# Reading the interface of a minibinder for Microcystin-dependent protein

The starting design is a 64-residue minibinder that pairs its second strand with a strand of its target, Microcystin-dependent protein, and rests two helices on the neighbouring surface.

Target: MDPFLGEIRVVAFNFVPAGWAACNGASLPINQNQALFALLGTQYGGDGTTTFNLPNLPDAKTHAVAGKDTAAPVHNIIAVNGMFPSRP

Starting design: SEKIVVFKLTKKGSSLPLYVYFLEEQIKKFAKENNMTYEEVIDDIVEHYEEEGYKVKVIEEELN

Binder Tyr19 and Tyr21 make the pairing, through backbone hydrogen bonds with target Val10 and Ile8. The first helix covers target Leu39, Phe84 and Pro85, while the second gathers around target Met1 and Phe4.

All structures and effects here are computed, and none has been confirmed by experiment. Each mutant changes the binder and is compared with the reference, the best design so far.

## 1. What do Y21T and H48F do together?

Result: The pair is predicted to weaken binding. On strand 2, Tyr21 lies against target Ile8, Val10 and Leu57 and hydrogen-bonds to Asn76; on helix 2, His48 touches target Phe4 and Met83. The mutant cannot be placed reliably. Threonine may be too small to replace the ring, but either change could be responsible.

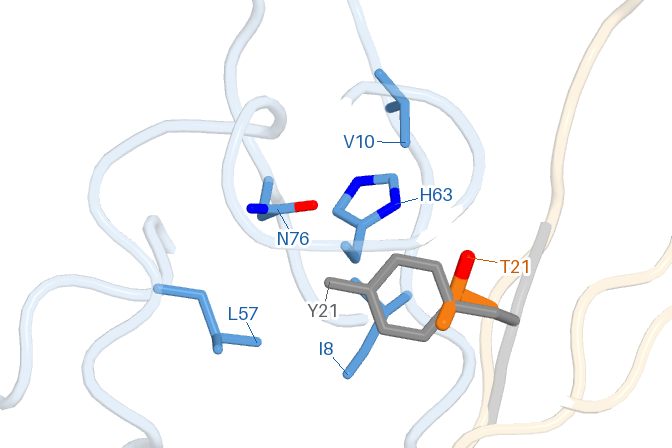
Y21T overlaid on the reference pose, with the old side chain gray, the new orange, and target Ile8, Val10, Leu57 and Asn76 blue. The close-ups each come from a single predicted structure, whose polar contacts are dashed; the text follows the consensus of the predictions, so the two can differ.

## 2. How do E61F and L63Q fare on strand 3?

Result: These changes are predicted to weaken binding. Glu61 only grazes target Ala64, while Leu63 rests on target His63. Polar glutamine may serve that contact poorly, though two simultaneous changes and an uncertain pose leave the cause open.

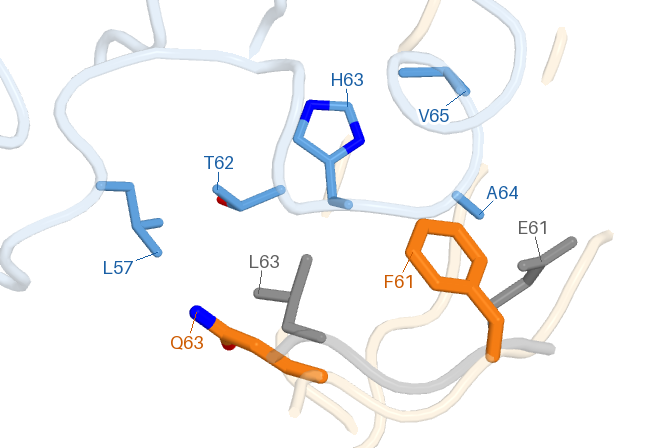
E61F and L63Q overlaid near target His63, Ala64 and Val65.

## 3. What happens with Y49R on helix 2?

Result: Binding is predicted to weaken. Tyr49 contacts target Met1 and Phe4 and hydrogen-bonds to Glu7. Losing its aromatic packing may matter in this design, but the mutant has no dependable pose to show it.

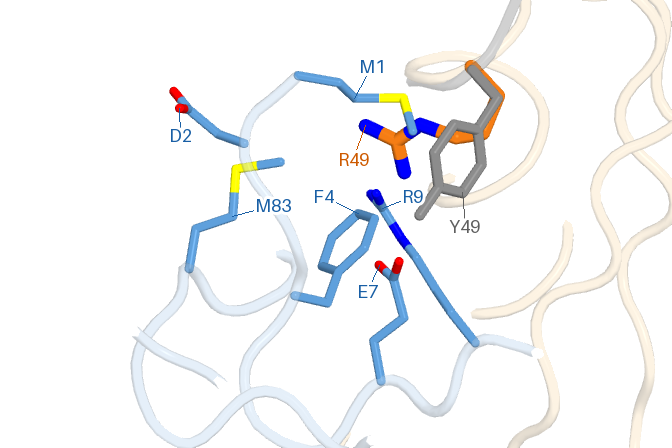
Y49R overlaid near target Met1, Phe4 and Glu7.

## 4. Does the charge reversal E25K matter?

Result: Predicted binding is about the same, so the starting design remains the reference. Glu25, on helix 1, has no consistent target partner, and lysine merely brushes target Gln43, which probably explains the indifference.

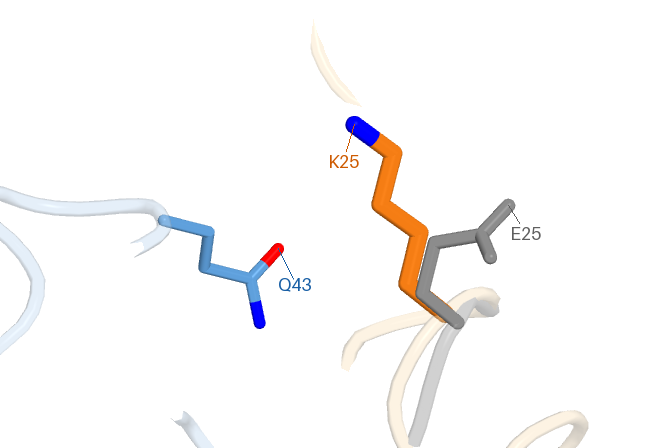
E25K beside target Gln43.

## 5. What does D44A do on helix 2?

Result: D44A is predicted to strengthen binding, and this mutant becomes the reference. Aspartate and alanine both touch target Pro85, so contacts alone do not explain the gain. Alanine favors helices and may be a better neighbour for the nonpolar proline ring.

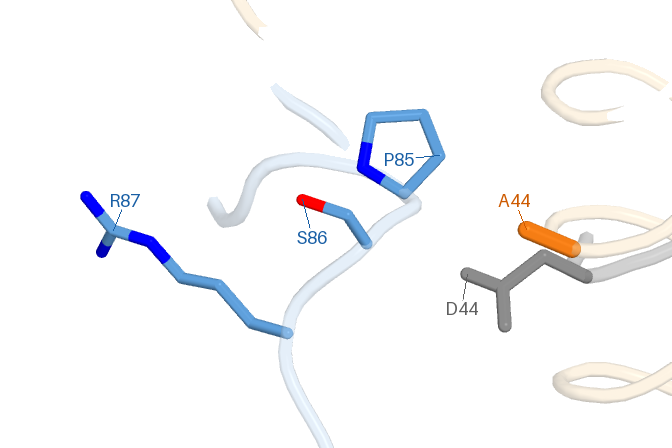
D44A beside target Pro85, Ser86 and Arg87.

## 6. How does V20M fare on strand 2?

Result: It is predicted to weaken binding sharply. Val20 sits against target Glu7 and Arg9, between the binder's two strand-pairing tyrosines. The mutant's placement is uncertain, but longer, unbranched methionine may crowd the pairing or support the strand less well.

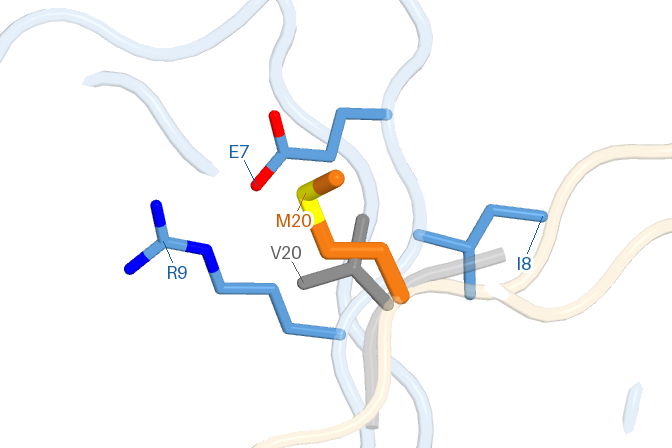
V20M overlaid near target Glu7, Ile8 and Arg9.

## 7. What follows from I45R on helix 2?

Result: Arginine is predicted to weaken binding greatly. Ile45 nestles against target Phe4 and Pro85, and the mutant yields no trustworthy pose. Burying a charge between these nonpolar rings is probably costly.

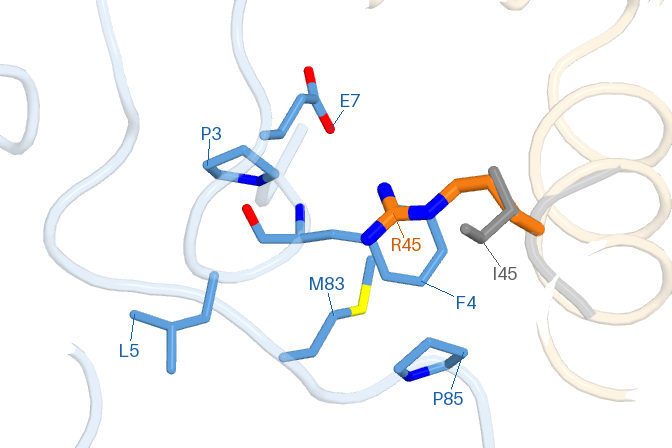
I45R overlaid near target Phe4 and Pro85.

## 8. What does E25Y do on helix 1?

Result: Predicted binding holds roughly level, and the change is left behind. Tyrosine lies against target Gln43, which glutamate only skims. Binder Glu61 gains contact with target Val65, while binder Gln26 loses target Leu40, so these shifts may cancel.

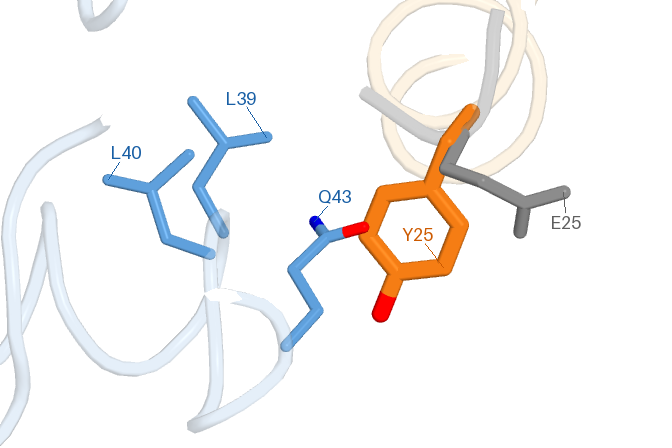
E25Y near target Leu39, Leu40 and Gln43.

## 9. How does Q26V fare on helix 1?

Result: The change is predicted to strengthen binding and joins D44A in the reference. Gln26 hydrogen-bonds to the backbone of target Gly6 and touches Leu39 and Leu40. Valine keeps only Leu39, while binder Glu47 gains contact with target Pro88. A compact nonpolar group may suit this spot because burying glutamine's amide can cost more than its hydrogen bond repays.

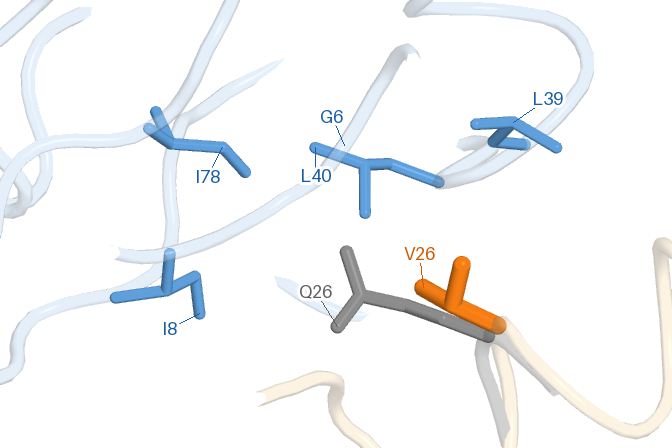
Q26V near target Gly6, Leu39 and Leu40.

## 10. Does the charge reversal K29E matter?

Result: Binding is predicted to stay much the same, and Lys29 is retained. Glutamate loses this helix 1 position's hydrogen bond to the backbone of target Ala38 but still touches Leu39. The bond therefore seems dispensable.

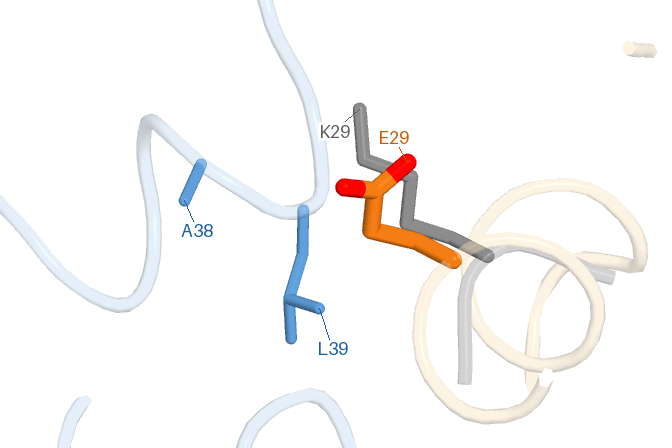
K29E beside target Ala38 and Leu39.

## 11. What do E2M and N34T do together?

Result: Together they are predicted to strengthen binding, and both enter the reference. On strand 1, Met2 gives up glutamate's hydrogen bond to target Tyr44, keeps the packing there and reaches Leu57. On helix 1, where Asn34 grazes target Pro85, Thr34 meets target Phe84 and makes a backbone hydrogen bond to Arg87.

Binder Glu25 also gains hydrogen bonds to target Gln43 and Tyr44, and binder Glu33 contacts target Phe84. Broader nonpolar coverage plausibly helps, but neither change can be credited alone.

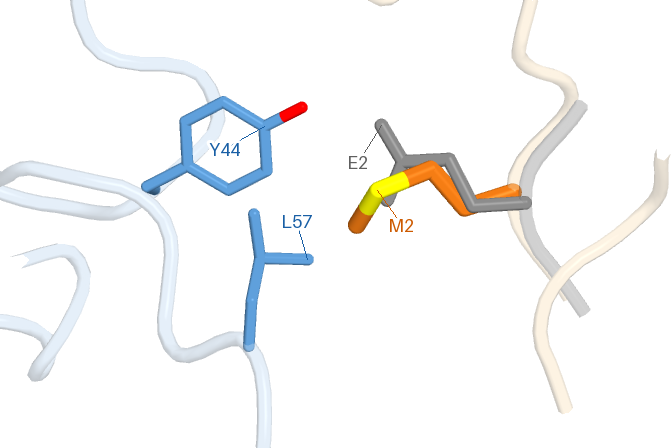
E2M beside target Tyr44 and Leu57.

## 12. What happens when Y21F removes a hydroxyl?

Result: Predicted binding hardly moves, so Tyr21 stays. Phenylalanine preserves the strand pairing and packing but cannot hydrogen-bond to target Asn76; binder Tyr49 also loses touch with target Met1. The ring appears to matter more than its hydroxyl.

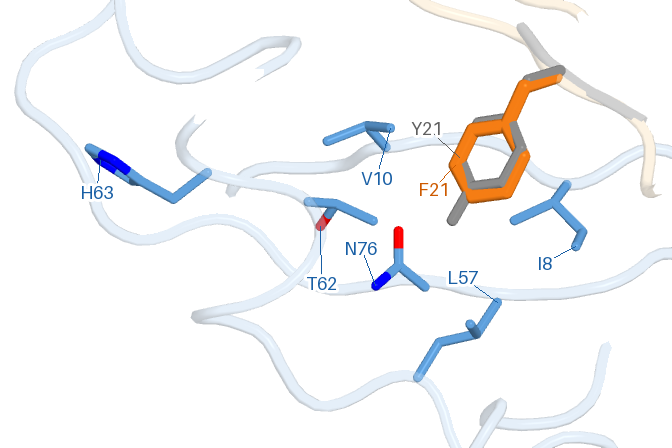
Y21F among target Ile8, Val10, Leu57 and Asn76.

## 13. How does L23D fare on strand 2?

Result: Binding is predicted to weaken severely. Leu23 lies against target Ile8 and Tyr44, whereas the mutant cannot be positioned with confidence. Short, charged aspartate would probably shed water here without finding a compensating partner.

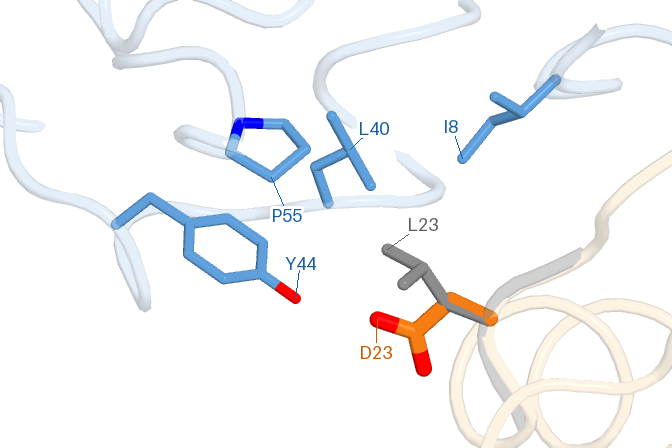
L23D overlaid near target Ile8 and Tyr44.

## 14. What does Y49R do in the current reference?

Result: This time predicted binding is essentially unchanged, and Tyr49 remains. Arginine keeps the contacts with target Met1 and Phe4, replaces the hydrogen bond to Glu7 with a salt bridge, and bonds to the Asp2 backbone. Repulsion from nearby target Arg9 may offset these gains.

Elsewhere, binder Leu9 and Tyr54 gain target Met1, binder Phe30 gains target Leu5, and binder Lys29 loses its bond to target Ala38. The changes adopted since mutant 3 may steady the interface enough to tolerate arginine.

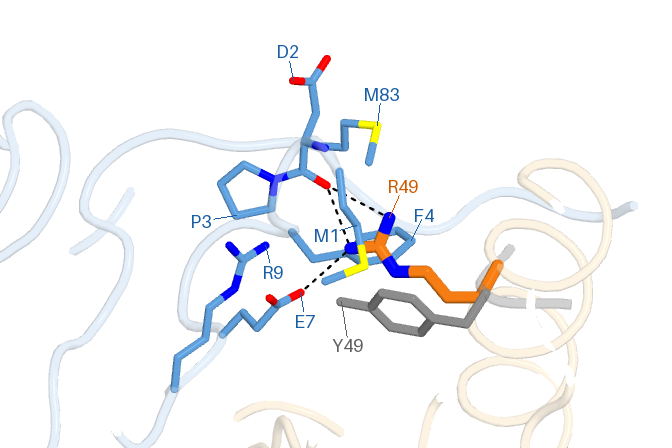
Y49R among target Met1, Asp2, Phe4, Glu7 and Arg9.

## 15. What do L16E and F30L do together?

Result: The pair is predicted to leave binding about level, and neither is kept. Leu16, in a loop, has no regular partner, while Glu16 forms a salt bridge with target Lys68. On helix 1, Leu30 retains phenylalanine's contacts with target Leu39, Phe84 and Pro85. Other gains, including a salt bridge from binder Glu40 to target Arg87, may be balanced by hydrogen bonds lost from binder Glu25 and Lys29.

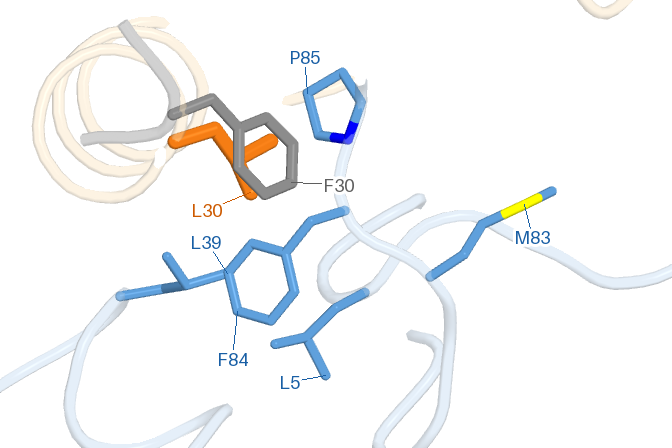
F30L among target Leu39, Phe84 and Pro85.

## 16. What happens when L23D accompanies F30L?

Result: This combination is predicted to weaken binding drastically. The binder shifts: Asp23 loses leucine's hold on target Ile8 and Tyr44, and position 30 leaves its nonpolar patch to graze target Ala72. Binder Met2 loses target Leu57, and binder Glu25 loses its hydrogen bonds. L23D is the likelier cause, given its similar effect alone.

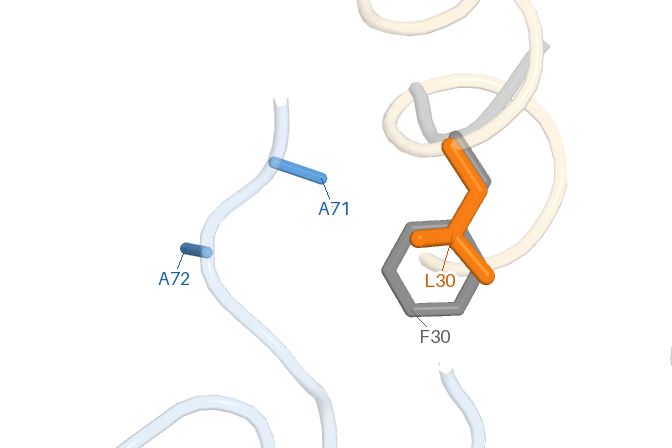
F30L near target Ala71 and Ala72, with the reference binder overlaid on the mutant's pose.

## 17. What does N35G do between the helices?

Result: Little change in binding is predicted, and Asn35 stays. Both residues make a backbone hydrogen bond to target Arg87, which needs no binder side chain. New contacts from binder Met36 to target Pro85 and binder Glu40 to target Arg87 bring no evident benefit.

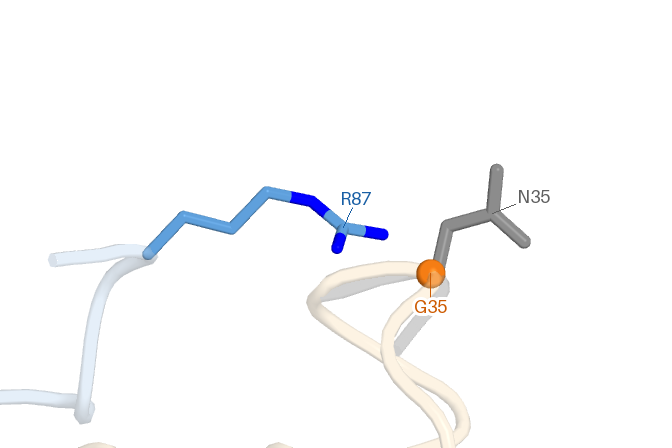
N35G beside target Arg87.

## What does this target want from a binder?

The best design is mutant 11, carrying E2M, Q26V, N34T and D44A. It is predicted to bind far more strongly than the start, with a confidently modelled interface.

Final design: SMKIVVFKLTKKGSSLPLYVYFLEEVIKKFAKETNMTYEEVIDAIVEHYEEEGYKVKVIEEELN

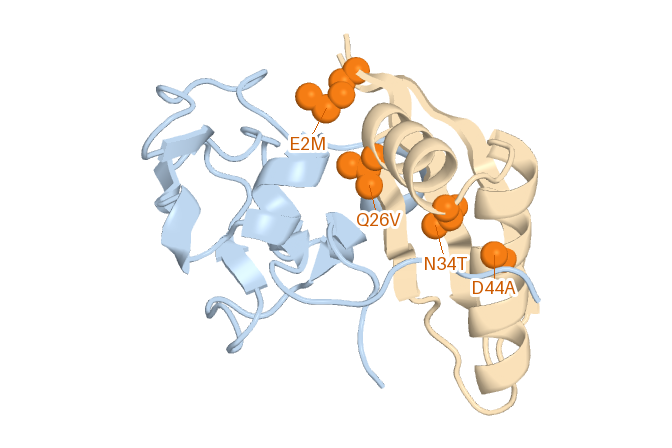
The final complex, with the target pale blue, the binder pale orange and the changed side chains as orange spheres.

The predictions favor a paired strand with Tyr19, compact Val20, an aromatic ring at 21 and nonpolar Leu23, running along target Glu7 to Val10. They also favor hydrophobic side chains at binder positions 26, 30 and 45 to cover target Leu39, Phe84, Pro85 and Phe4, plus Ala44 and the Met2 and Thr34 pair. Tyrosine is the safer choice at 49, where tolerance of arginine depends on the surrounding design.

Binder positions 25, 29 and 35 accept the replacements tried, and extra salt bridges bring no clear predicted gain. The changes most worth avoiding are methionine at 20 and the charged replacements at 23 and 45.